Biochemist: The target is a pyridoxamine 5'-phosphate oxidase N-terminal domain-containing protein from Betaproteobacteria: MDATQNLTLRRLLRSRAVAALGTVEKGEPFVSMVPYILHGAGADFLIHVSGLSAHTRQMLAQPRVSIMVSAAEDAVGDDGAAIQAQALPRVTVQGNATRIDPASRAYAAGKAAYLERFPSAQQMFELPGFSLFAISPRSARFIAGFGKAHSLSQETWAQAVGPA

The starting binder is a nanobody, numbered sequentially along its chain: QVQLVESGGGLVQAGGSLRLSCAASGSIFGIDNMGWYRQAPGKERELVAAIDTGRGDTYYADSVKGRFTISRDNAKNTVYLQMNSLKPEDTAVYYCAALYFPEFKEYWGQGTQVTVSS

Where does it sit?

Structural biologist: It covers the target's Ser50, Leu52 and Arg57, along with the stretch from Pro128 to Phe130, using all three CDR loops and several framework residues. Every structure and every change in binding here is computed, not measured.

Biochemist: What does N33D+L99F do in the opening round?

Structural biologist: It gives a better predicted binder, and both swaps stay. In CDR1, Asp33 still lies against the target's Leu52 but loses the backbone hydrogen bond that Asn33 made. In CDR3, Leu99 touched the target's Ser50 and Leu52, whereas the larger Phe99 touches Ser50 and Phe130. That aromatic pairing may help, but this round cannot separate the two swaps.

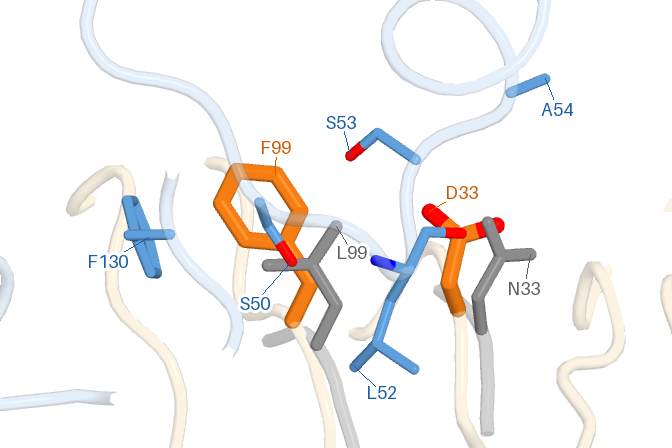
N33D+L99F, with old side chains gray, new ones orange, and target residues including Ser50, Leu52 and Phe130 blue. These views use one predicted model apiece and draw its polar contacts as dashes; a bond that most other predictions lack is treated as absent in the text.

Biochemist: What about F99L+F104P, both in CDR3?

Structural biologist: The modelled interaction gets much weaker. Leu99 gives up the target's Phe130 for Leu52. Phe104 lay against the target's Val18, Met33 and Pro35, while Pro104 reaches only Met124. Losing two rings could cost packing, and proline may also constrain the loop.

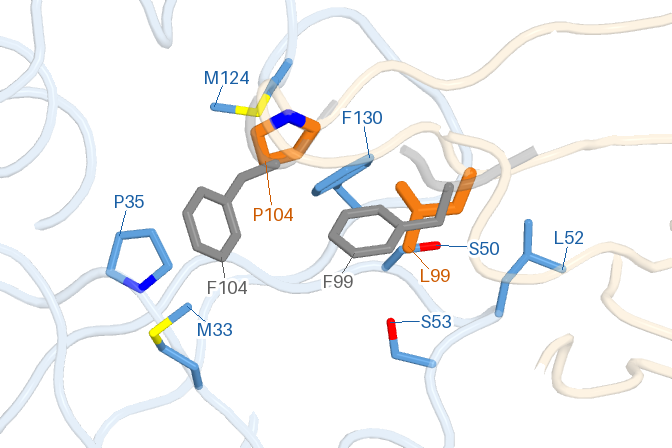
F99L+F104P with the target's Met33, Pro35, Ser50, Leu52, Met124 and Phe130.

Biochemist: And D52E, in CDR2?

Structural biologist: Predicted binding is essentially unchanged. Neither acid makes steady contact with the target, so the extra methylene seems to have little to act on. The binder keeps Asp52.

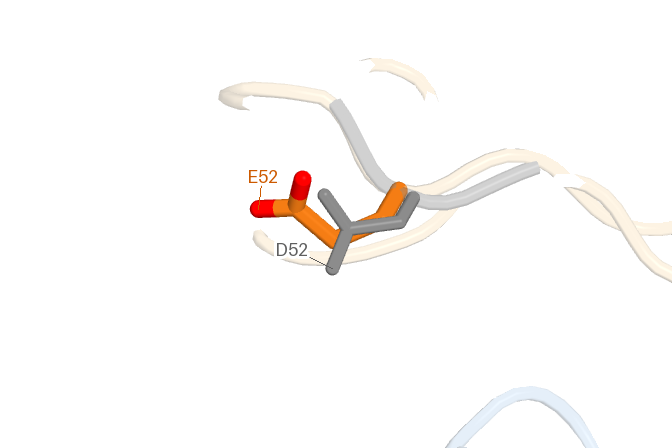
D52E, with no target residue near enough to draw.

Biochemist: How does F101E fare in CDR3?

Structural biologist: It is computed to be favorable and joins the best design so far. Phe101 had no steady partner, and Glu101 only grazes the target's His55. The larger changes are elsewhere: the binder's Asp33 forms a salt bridge with the target's Arg57, its Tyr37 hydrogen-bonds to the backbone of Gly129, and its Leu47 meets Gly51. Meanwhile its Phe104 leaves the target's Val18, Met33 and Pro35. I infer that the gain comes from a shifted pose.

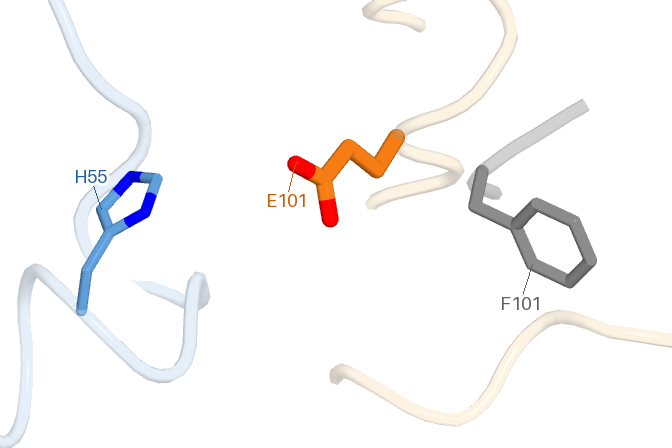
F101E near the target's His55, with the old binder laid onto the new pose.

Biochemist: What happens when E101D shortens that side chain?

Structural biologist: The result is a far poorer predicted binder. Asp101 loses the light touch on the target's His55, and the Arg57 salt bridge, the Gly129 hydrogen bond and the Gly51 contact all disappear. The charge is the same, so glutamate's reach probably matters to the pose.

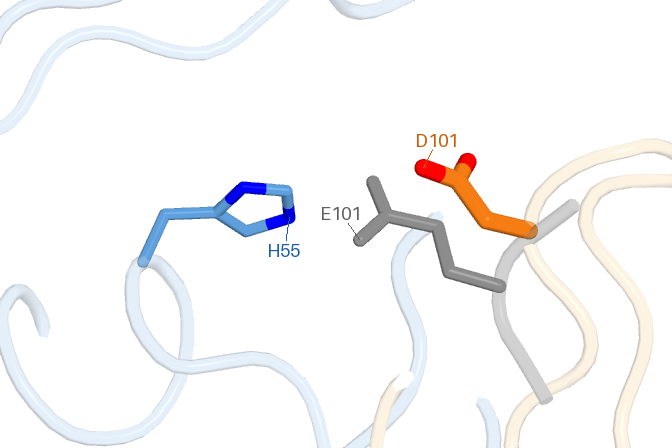
E101D beside the target's His55.

Biochemist: Next is D57Q+F99L.

Structural biologist: That pair is computed to be strongly unfavorable. In CDR2, the binder's Asp57 sat against the target's Glu25, and Gln57 has no steady contact. Separating like charges might be expected to help, but Leu99 also loses the target's Phe130, and the Arg57 salt bridge and Gly129 hydrogen bond go again. The glutamine's own effect is unclear.

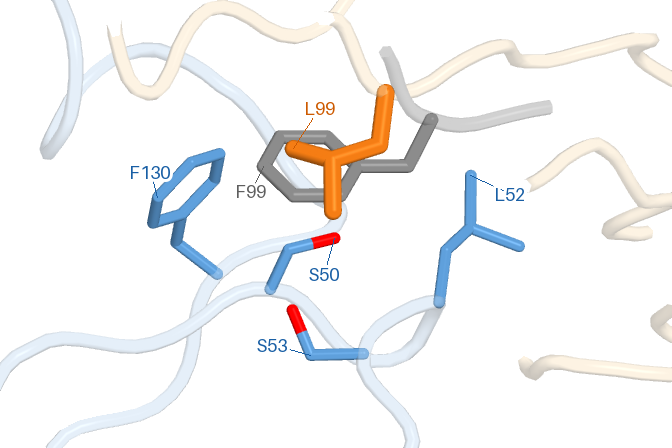
The F99L swap of this pair, with the target's Ser50, Leu52, Ser53 and Phe130.

Biochemist: What does T58Y do in CDR2?

Structural biologist: The modelled interaction weakens. Threonine and the bulkier tyrosine both just brush the target's Glu25, and the binder's Asp52 even gains a salt bridge with the target's Arg57. The contacts don't explain the loss.

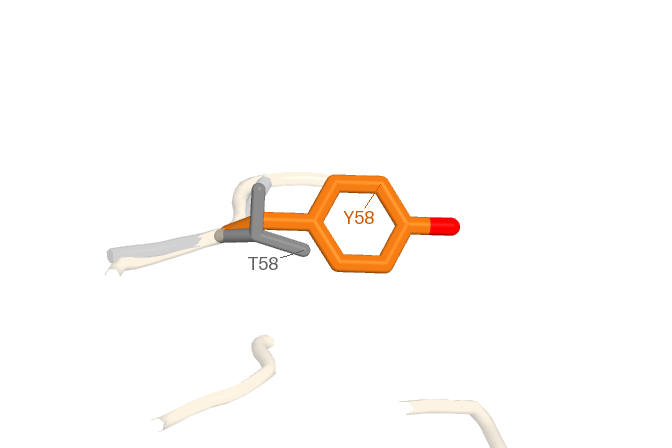
T58Y, with no target residue within drawing range.

Biochemist: And D52E again, now that the binder carries Glu101?

Structural biologist: This time it makes a poorer predicted binder. Either acid only skims the target's Arg57, so there is no evident cause. A swap that is neutral in one background need not be neutral in another.

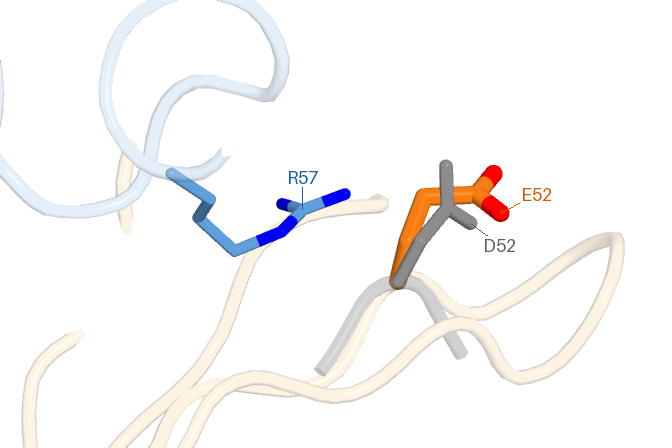
D52E near the target's Arg57.

Biochemist: What about A97E, at the base of CDR3?

Structural biologist: It is computed to be highly unfavorable. Ala97 lightly touches the target's Leu52, and with glutamate there is no reliable model of the complex. A larger side chain may not fit there, and a charge would be costly to bury.

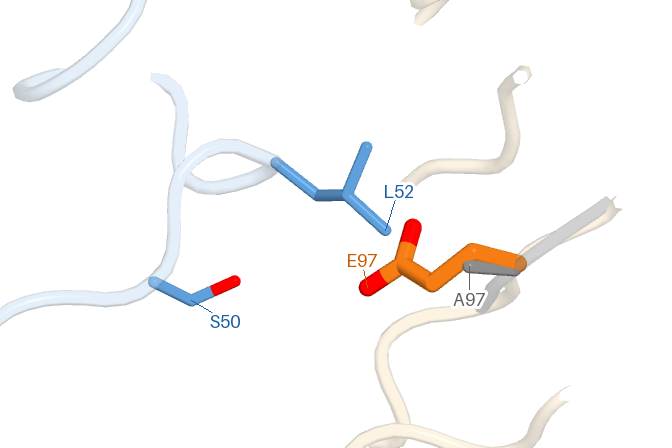
A97E laid onto the earlier design's pose, with the target's Ser50 and Leu52.

Biochemist: How does E101D+F104Y compare with the best design so far?

Structural biologist: The modelled interaction is weaker. Tyr104 keeps Phe104's contact with the target's Met124, adds Phe130 and hydrogen-bonds to the backbone of His48, but Asp101 loses the target's His55. The drop is smaller than with E101D alone, so tyrosine may partly compensate. Neither swap is kept.

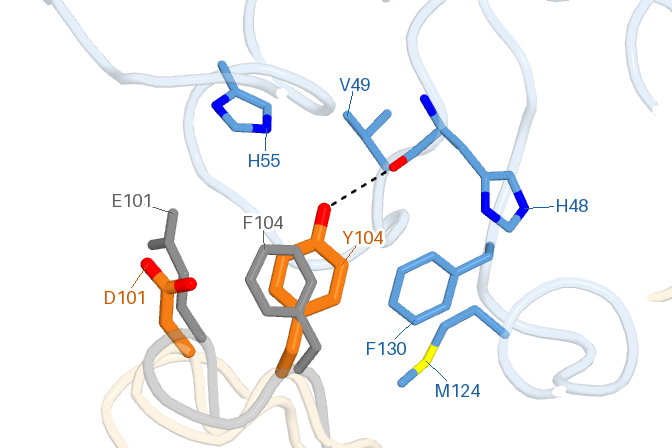
E101D+F104Y with the target's His48, Val49, His55, Met124 and Phe130.

Biochemist: What does F99L do by itself?

Structural biologist: It yields a poorer predicted binder. Both side chains touch the target's Ser50 and Leu52, but leucine picks up Ser53 in place of Phe130. This isolates the binder's position 99 and suggests that a ring reaching the target's Phe130 is worth more than a smaller aliphatic group.

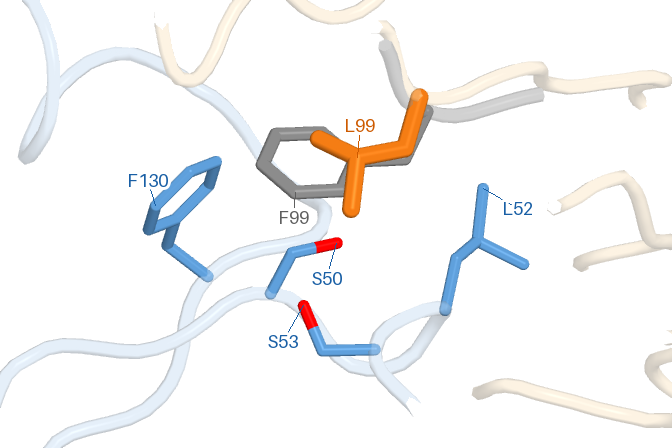
F99L with the target's Ser50, Leu52, Ser53 and Phe130.

Biochemist: And E106F, further along CDR3?

Structural biologist: The modelled interaction gets stronger, so Phe106 is carried forward. Glu106 lay against the target's Leu127, Gly129 and Phe130, with a hydrogen bond to the Gly129 backbone. Phenylalanine gives up that bond and Leu127, keeps touching Gly129 and Phe130, and adds Ser50 and Leu52. Fitting against both segments of the site plausibly outweighs the lost bond.

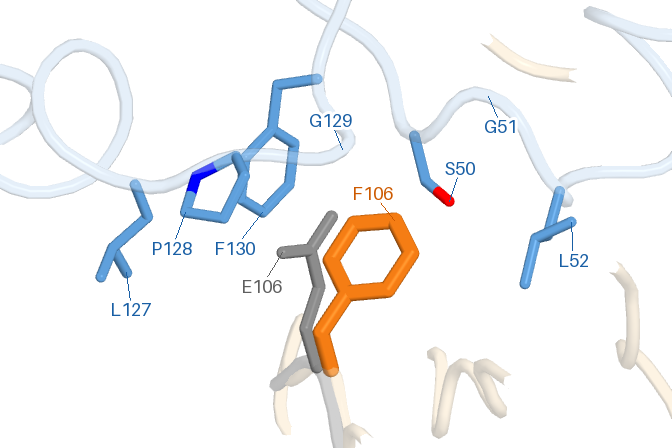
E106F with the target's Ser50, Leu52, Leu127, Gly129 and Phe130.

Biochemist: What comes of D57V+F99L?

Structural biologist: It is a much poorer predicted binder, with no dependable pose from which to read contacts. The binder gives up both Asp57, beside the target's Glu25, and the Phe99 ring. F99L alone cost less, so valine may add to the damage, though the background has also changed.

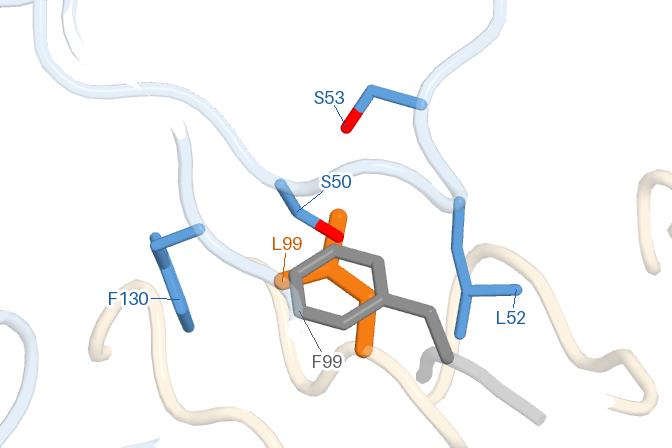
The F99L swap of this pair, alongside the target's Ser50, Leu52, Ser53 and Phe130.

Biochemist: What if F106D puts an acid back in CDR3?

Structural biologist: The modelled interaction stays about level, and Phe106 remains. Asp106 loses the target's Leu52 and Gly129 but keeps Phe130 and hydrogen-bonds to Ser50. The binder's Phe104 gains the target's Val34, Pro35 and Val49, while its Tyr37 loses the hydrogen bond to Gly129. These changes apparently balance, so position 106 does not strictly need a hydrophobic residue.

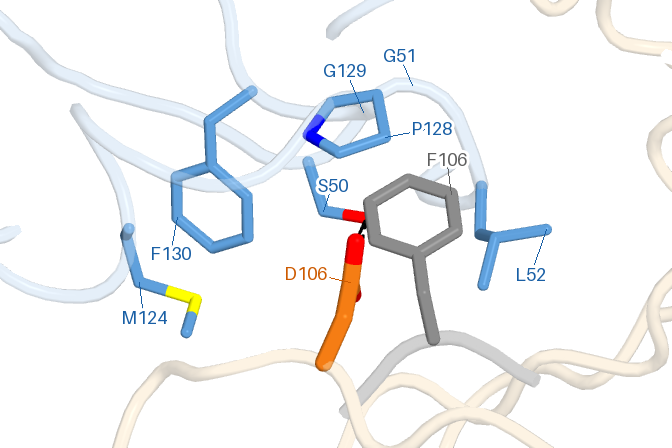
F106D with the target's Ser50, Leu52, Gly129 and Phe130.

Biochemist: And F104N, in the same loop?

Structural biologist: It is computed to be roughly neutral, and Phe104 stays. The ring touched the target's Met124 and Phe130, while the small, polar asparagine touches only Phe130. The Met124 contact seems to contribute little here.

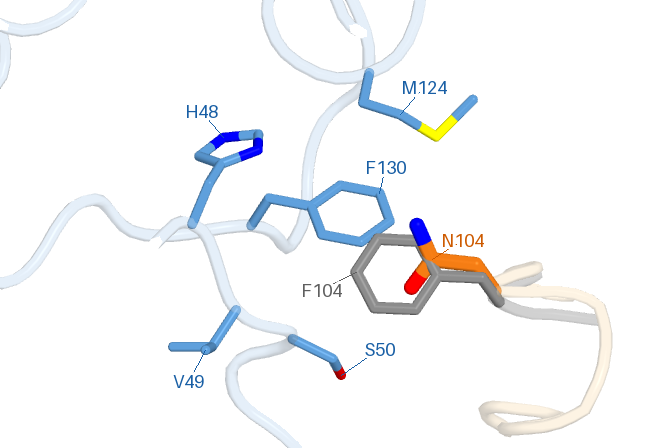
F104N with the target's His48, Met124 and Phe130.

Biochemist: How does A97F fare?

Structural biologist: The modelled interaction becomes far weaker. Where Ala97 just reached the target's Leu52, phenylalanine leaves no trustworthy pose. With an acid and a hydrophobic ring giving the same result, lack of room is the likeliest explanation.

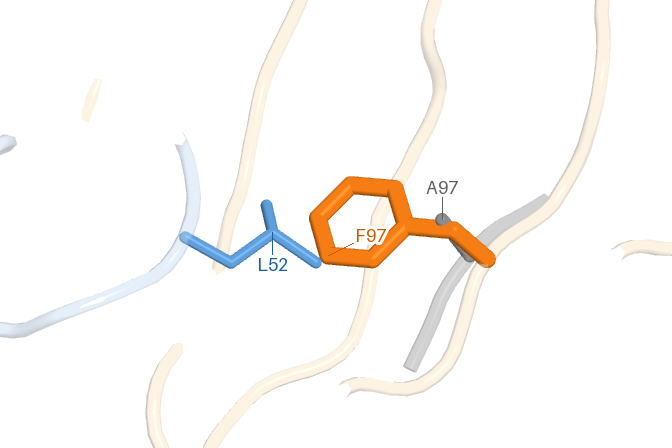
A97F laid onto the earlier design's pose, beside the target's Leu52.

Biochemist: Which design is best overall?

Structural biologist: The one carrying N33D+L99F+F101E+E106F, a far better predicted binder than the start, with a confidently modelled interface: QVQLVESGGGLVQAGGSLRLSCAASGSIFGIDDMGWYRQAPGKERELVAAIDTGRGDTYYADSVKGRFTISRDNAKNTVYLQMNSLKPEDTAVYYCAAFYEPEFKFYWGQGTQVTVSS

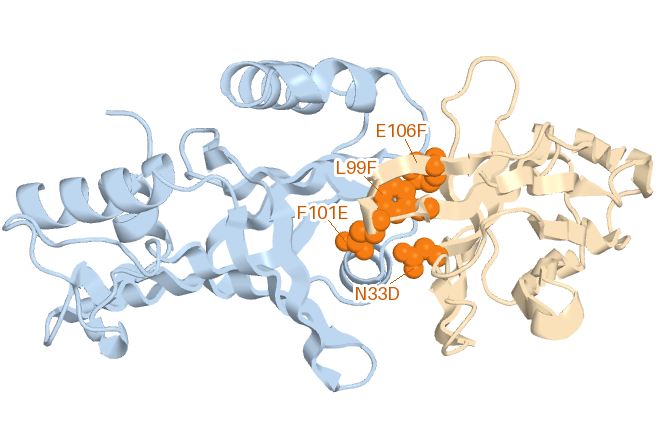
The final complex, with the target pale blue, the binder pale orange and side chains that differ from the start as orange spheres.

Biochemist: So what does this target want from a binder?

Structural biologist: The predictions favor covering its Ser50, Leu52 and Phe130 with phenylalanine at binder position 99. Position 106 shares that patch, and there phenylalanine does better than glutamate and about as well as aspartate. Around this core, the binder's Asp33 pairs with the target's Arg57, and its Tyr59 lies against Arg57 and Leu60. Its framework residues Tyr37, Arg45 and Trp108 cover the target's Pro128 and Gly129, although these supporting contacts are not tested individually.

Elsewhere on the binder, the predictions favor glutamate at 101, despite its slight direct contact, and a small residue at 97, while 104 tolerates asparagine. They argue against bulk at 97, leucine at 99, aspartate at 101, tyrosine at 58 and, in this pose, glutamate at 52. Nothing shows a benefit from replacing the binder's Asp57, even beside the target's Glu25, though both replacements come together with F99L.